# Shaping a nanobody against an anti-sigma factor antagonist

A tyrosine sits on a surface loop of this bacterial anti-sigma factor antagonist, beside a helical patch rich in leucine and methionine. That site was the target for a series of variants of a 118-residue nanobody. All structures and binding effects described here were predicted by computer, and none was measured.

Target sequence: MSNFSVHSRAAHSAHDVAVHVLDLEGELDAHTASDLEAAFEQCRAEDHHHIIVNGADLDYISSAGLGVFMAYVEDVREAGGDIKIANLKPKVYNVFDLLGFPMLFDIEDTEEEALARFEENAEDAPEPSDAPGENRIA

Starting nanobody: QWQLVESGGGLVQAGGSLRLSCTASGFTFSLAIMGWYRQTAGNEREWVAFILVSGITNYADSVKGRFTISRDNAKNTVYLQMNSLKPEDTAVYYCAAIADDENNRAHWGQGTPVTVSS

Computed backbone of the complex, before any changes:
């Protein structure tokens, strides 16, 4: 049985942009994907549209887990926000990278860098999306 | 083990179309993420498109609006429909499978060459 949990907390950028952080722990797979779905639904219900997914303790991700990110990001961006990703372990980052996710999501090494990406958008006219990264295959 | 066999490549004039196929065996195809990649001489492989188990797709910016990935789980086959082809689309095209298993390892086909003449 895989274990997985999501811990939700508030954070603020240097320009006092309210950001909601989802701390992932364990294995995100077909059996646990509904827990991440529930966390994103809670964000929607509470009007949290600036979201960072913190993967520092995320050990594994499956297609079902990746699908949750894809299912929610457009709605969040239409509401004027974004889902940014931080602190991915190298093994998990490699899955994201192989599928071109850095072109689709803002993926940063640290939570602080992901927070800063929300500050960049907040200083300009409202933009729902970030610039894509380069597409690479190792 | 896992086998991925691409077909449908060839020579086509700019503005033309090709449909690539990749037939898989040796694994549960319906549980794999499928993707298309391409590689030109002297360069690293470039991601082109993916299709998730759920059917969700996405594309590299350079091919959006021109290429469509699809899958037929009954035939263990993933397709890449390539329209409005440009000379810069010239490459060897590879399909890849990433299984939902412990290692998330990519498995590659042999590649099918595509040449787009001006």

Each step was compared with the working design, the best variant up to that point. Residues are numbered sequentially along each chain, not by an antibody scheme.

## 1. F50S + D101W

The binder's Phe50, in CDR2, lay against target Met70, Leu99, Phe101 and Leu104, while Asp101 in CDR3 made a backbone hydrogen bond to target Tyr60. Replacing both was predicted to be damaging, and no reliable pose emerged. Losing a large ring from a hydrophobic patch was a plausible cause, though the tryptophan may have contributed.

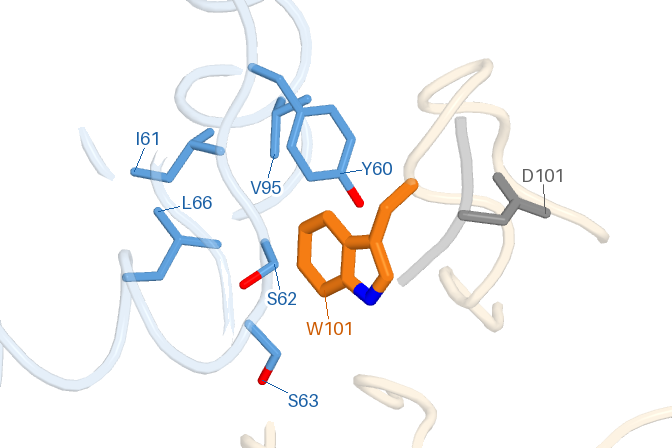
D101W laid onto the earlier pose, with the old side chain gray, the new one orange, and target residues, including Tyr60 and Ser62, blue. In every panel, a dashed line is a polar contact in that particular model; some don't hold up in repeat predictions, and the text doesn't count them.

## 2. N104F

Asn104 in CDR3 rested on target Tyr60 and Val95. Phenylalanine was predicted to be tolerated, without a gain, so asparagine stayed. The ring also reached target Ile61 and Ser62, but target Ser63 lost its contacts with binder Val53 while gaining a hydrogen bond from binder Asp100. These shifts may have cancelled out.

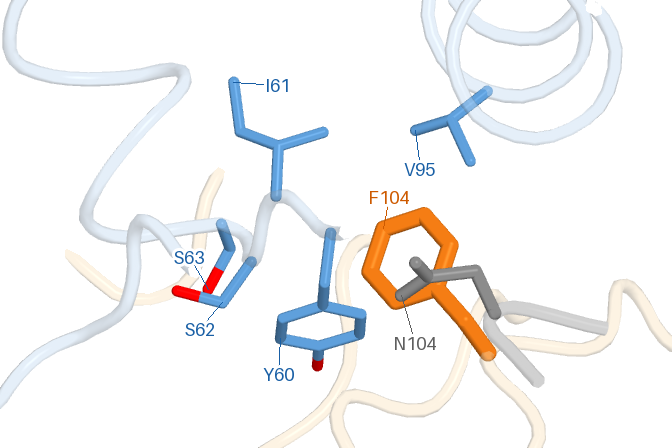
N104F beside target Tyr60, Ile61, Ser62 and Val95.

## 3. V53H

Val53 in CDR2 touched target Ser63 and hydrogen-bonded to it through the backbone. Histidine was predicted to be advantageous and entered the working design. It added a side-chain hydrogen bond to Ser63 and reached target Ala64, while binder Asp100 traded its bond to the Ser63 backbone for one to target Tyr60. A polar partner probably suited the serine better than valine had.

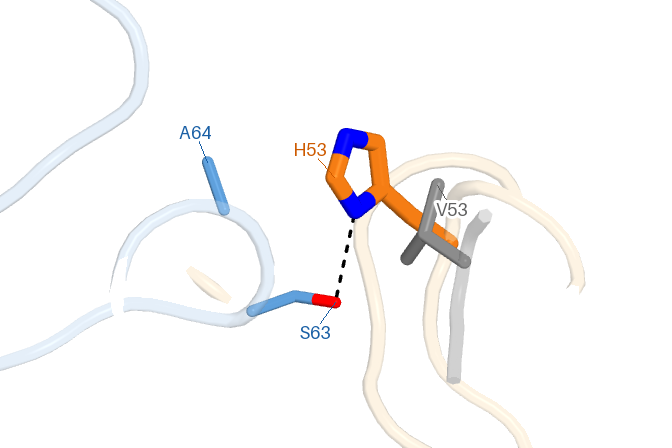
V53H with target Ser63 and Ala64.

## 4. N104F

Binder Asn104 now hydrogen-bonded to the backbone of target Ile61, besides touching Tyr60 and Val95. In this setting, phenylalanine was predicted to be damaging and was dropped. The Ile61 bond and Tyr60 contact disappeared, and CDR2 loosened at Phe50, Leu52 and His53. The bulky ring may have disturbed how the whole nanobody sat.

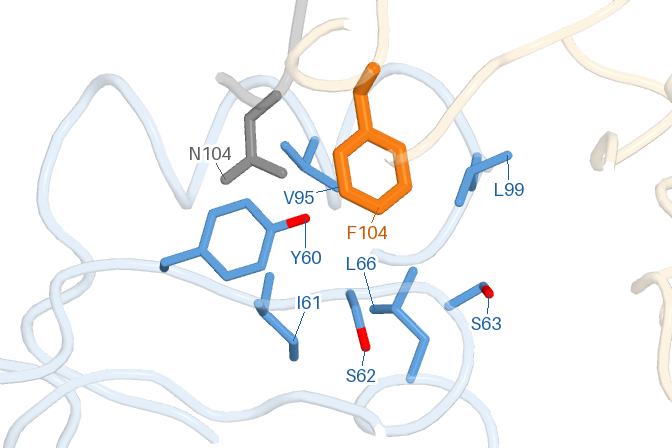
N104F among target Tyr60, Ile61, Ser62, Ser63 and Val95.

## 5. L52F + N104P

Leu52 in CDR2 leaned on target Leu66, and binder Asn104 met target Tyr60, Ile61 and Val95. This pair was predicted to be severely damaging, leaving no dependable model of the complex. Phenylalanine could have crowded Leu66, or proline could have distorted CDR3.

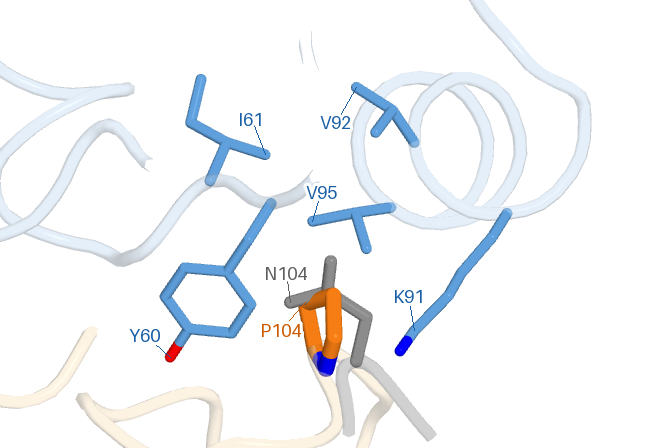
N104P near target Tyr60, Ile61, Lys91 and Val95.

## 6. N103D

Asn103 in CDR3 formed a hydrogen bond with target Lys91. Aspartate was predicted to be neutral and was not kept. It made a salt bridge with the lysine, while binder Phe50 slipped off target Leu104. Surface salt bridges often yield little because water already stabilizes both charges, which may have applied here.

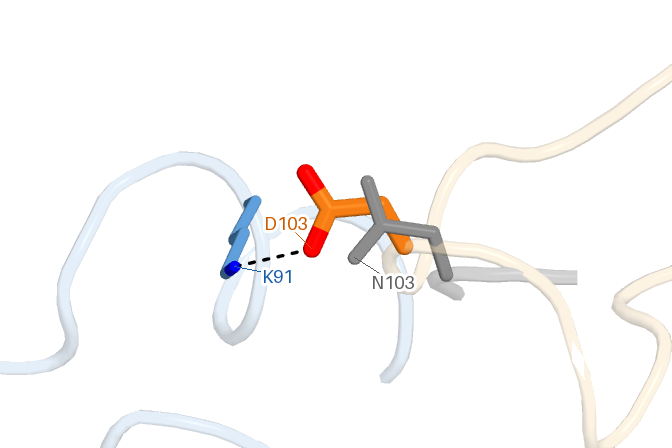
N103D with target Lys91.

## 7. D100S + N103M

Binder Asp100 bonded to target Tyr60 through both backbone and side chain, and binder Asn103 bonded to target Lys91. Together, the replacements were predicted to be damaging. Serine kept only the backbone bond. Methionine settled against target Tyr60, Ser62 and Val95, while binder Asn104 lost its hold on Tyr60, Ile61 and Val95. The long side chain may have displaced its neighbor, although neither replacement was tested alone.

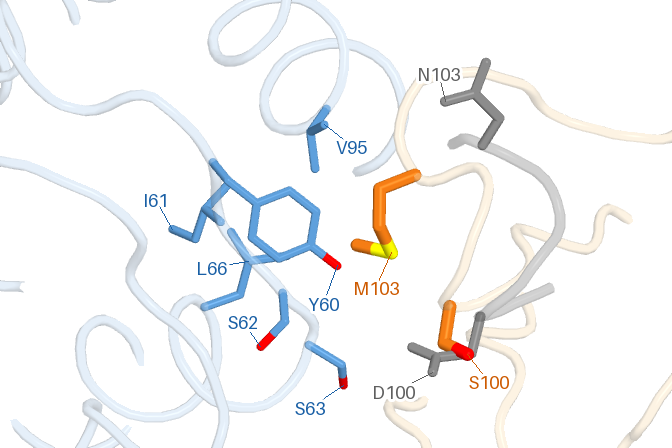
D100S + N103M near target Tyr60, Ser62 and Val95, with the old binder laid onto the new pose.

## 8. L52K + D101S

The binder's Leu52 touched target Leu66, whereas its Asp101 now only grazed target Tyr60. The combination was predicted to be highly damaging, and the nanobody could not be placed with confidence. A charge beside the hydrophobic Leu66 was the likelier problem, but the serine could not be ruled out.

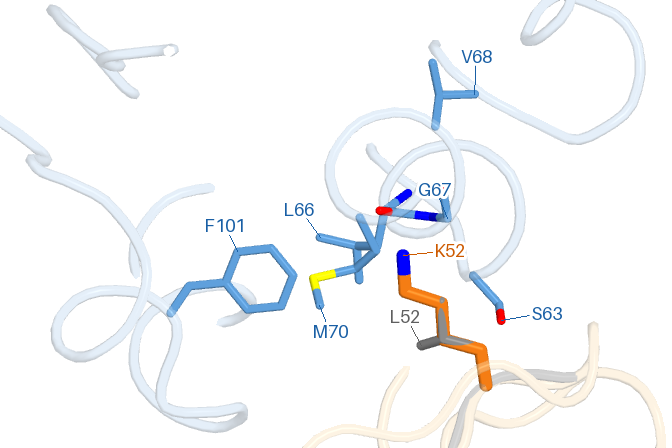
L52K laid onto the earlier pose, near target Leu66, Gly67, Met70 and Phe101.

## 9. N103T

Binder Asn103 still offered its hydrogen bond to target Lys91. Threonine was predicted to be strongly advantageous and was carried forward. It only brushed target Tyr60 and Lys91, but the binder's neighboring Glu102 now lay against Tyr60 and made a backbone hydrogen bond to Lys91, despite approaching the like charge of target Glu27. Threonine may have favored a better loop shape. Some contacts elsewhere were lost, so the interface did not fully explain the size of the gain.

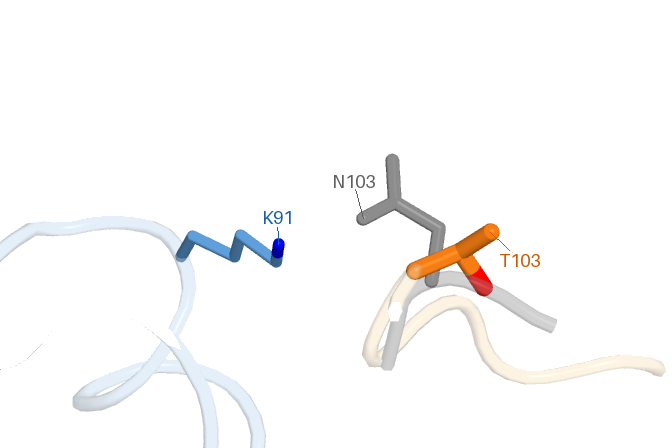
N103T with target Lys91.

## 10. N58R

Asn58 in CDR2 sat against target Leu104. Arginine was predicted to be damaging, even though it kept that contact and extended to target Met70. Bringing a charge onto hydrophobic residues perhaps cost more than the added packing returned.

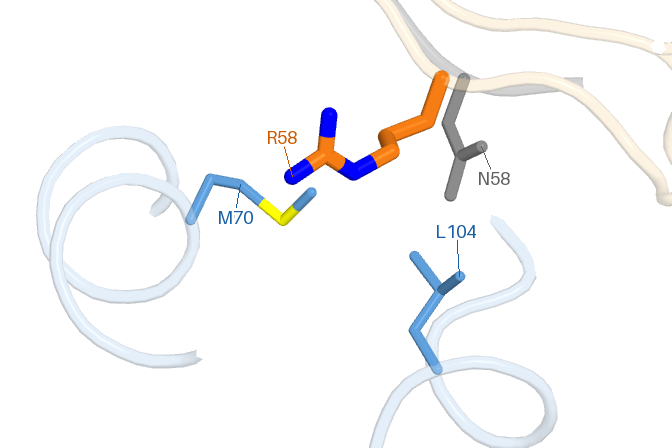
N58R beside target Met70 and Leu104.

## 11. A99P + E102G

In CDR3, Ala99 skimmed target Tyr60, while Glu102 touched that tyrosine, bonded to target Lys91 and lay near target Glu27. The pair was predicted to be advantageous, and both joined the working design. Proline remained at the fringe of Tyr60, and glycine kept the backbone bond to Lys91 without the repelling charge. Charge relief, a better turn in the loop, or both could have been responsible.

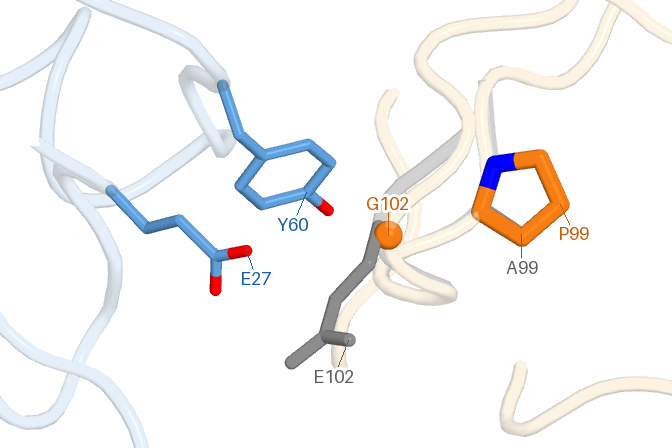
A99P + E102G with target Glu27 and Tyr60.

## 12. N104L

Binder Asn104 now nestled among target Tyr60, Lys91 and Val95, still bonded to the Ile61 backbone. Leucine was predicted to be tolerated, which left the working design unchanged. It added contact with target Val92, and binder Trp47 reached target Met103. That packing may have offset losing both the Ile61 bond and the bond from binder Gly102 to Lys91.

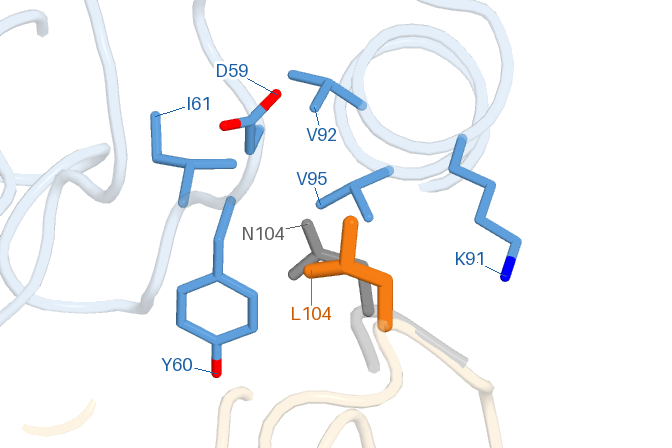
N104L among target Tyr60, Lys91, Val92 and Val95.

## 13. H53N + D100W

Binder His53 engaged target Ser63 and Ala64, and binder Asp100 hydrogen-bonded to target Tyr60. Changing both was predicted to be very damaging. Asparagine preserved the Ser63 bonds but lost Ala64, while tryptophan gave up the Tyr60 bond and spread across target Asp29, Ala30, His31, Tyr60 and Ser62. The bulky tryptophan seemed the likelier cause, though it was not isolated.

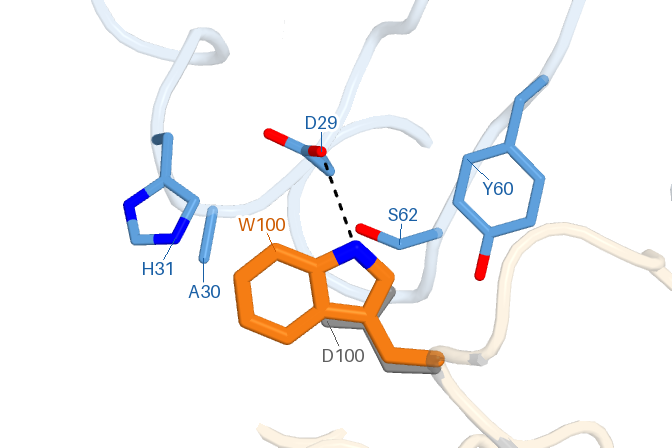
D100W with target Asp29, Ala30, His31, Tyr60 and Ser62.

## 14. D100F + N104F

The binder's Asp100 and Asn104 supplied hydrogen bonds to target Tyr60 and Ile61, respectively. Two phenylalanines were predicted to be severely damaging, with no trustworthy pose to inspect. Neither ring could form those bonds, and together they may have overfilled the space around the target's loop.

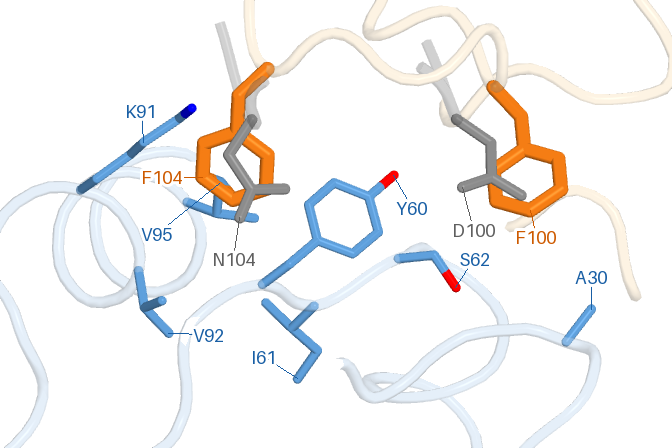
D100F + N104F near target Ala30, Tyr60, Ile61 and Val95.

## 15. H53T

Binder His53 bonded to target Ser63 through backbone and side chain, and also touched Ala64. Threonine was predicted to be neutral, so histidine remained. The smaller residue lost Ala64 but kept the bonds, supporting the idea that a polar partner for Ser63 mattered more than ring size.

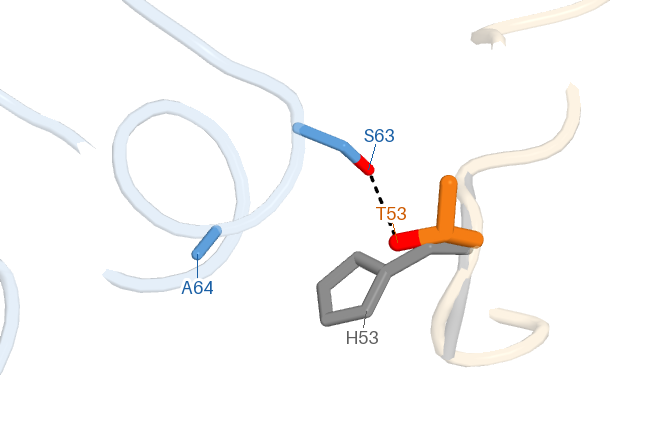
H53T with target Ser63 and Ala64.

## 16. N104I

Binder Asn104 again started against target Tyr60, Lys91 and Val95, with its bond to Ile61. Isoleucine was predicted to be strongly damaging. It touched the same residues as leucine had and lost the same hydrogen bonds, so those contacts did not explain the difference. Branching closer to the backbone may have strained the loop.

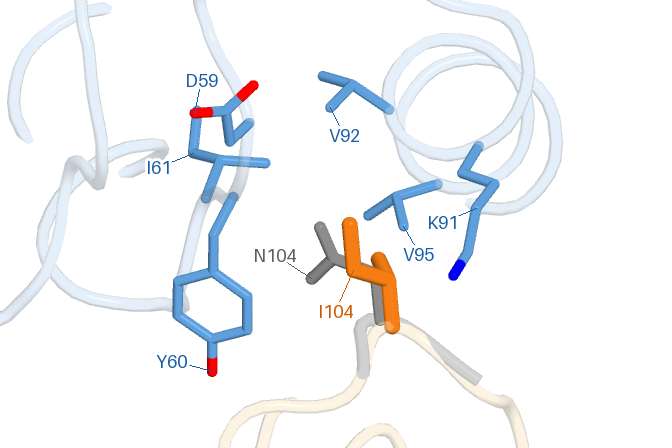
N104I among target Tyr60, Lys91, Val92 and Val95.

## 17. L52E + T103S

Binder Leu52 rested on target Leu66, and binder Thr103 lightly touched target Tyr60 and Lys91. This variant was predicted to be highly damaging, and its pose was uncertain. Glutamate probably suited Leu66 poorly, though serine may also have undone threonine's benefit.

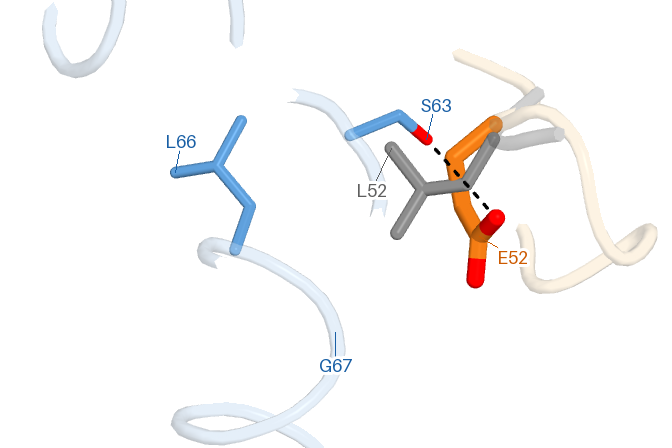
L52E near target Ser63, Leu66 and Gly67.

## 18. L31H

Leu31 in CDR1 scarcely reached target Ser63. Histidine was predicted to be tolerated but was not adopted. Its contact was just as faint, suggesting that this position contributed little.

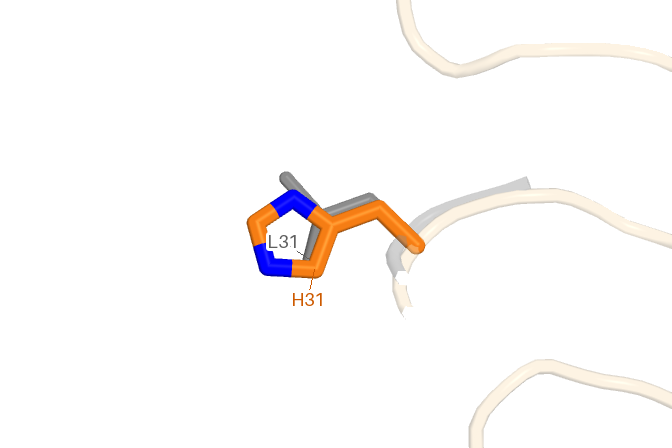
L31H, with no target residue close enough to be drawn.

## What this target wants

The best design carried V53H + A99P + E102G + N103T and was predicted to be far better than the start, with a confidently modelled interface.

Final nanobody: QWQLVESGGGLVQAGGSLRLSCTASGFTFSLAIMGWYRQTAGNEREWVAFILHSGITNYADSVKGRFTISRDNAKNTVYLQMNSLKPEDTAVYYCAAIPDDGTNRAHWGQGTPVTVSS

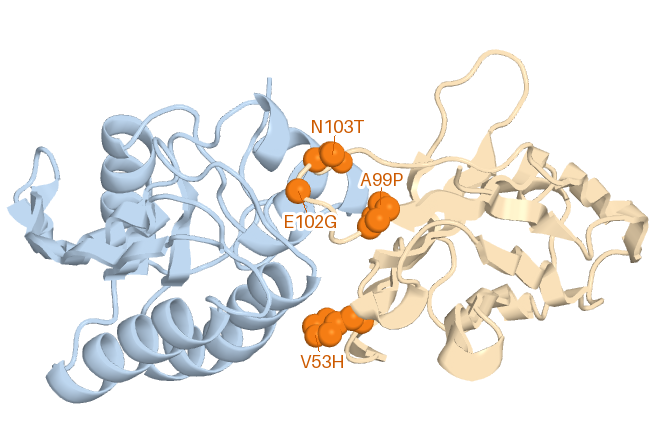
The final complex, with the target pale blue, the binder pale orange and the side chains that differ from the start as orange spheres.

The predictions favor a hydrophobic face over the target's helices. Binder Ile33, Tyr37, Trp47, Phe50, Leu52, Ile56 and Trp108 together covered target Leu66, Met70, Leu98, Leu99 and Phe101. Variants that shrank Phe50, replaced Leu52 or put arginine at binder position 58 fared worse, although positions 50 and 52 were changed only in paired replacements.

Around target Ser63 and Tyr60, they favor well-placed hydrogen bonds: histidine or threonine at binder position 53, aspartate at 100 and asparagine at 104, where leucine was also tolerated. CDR3 did best with Thr103 and the Pro99 and Gly102 pair, its backbone bonding to target Tyr60 and Lys91. The models argue against isoleucine or phenylalanine at binder position 104 and, less directly, against large rings at 100 or an acid near target Glu27. Simply touching more of the target did not reliably improve predicted binding.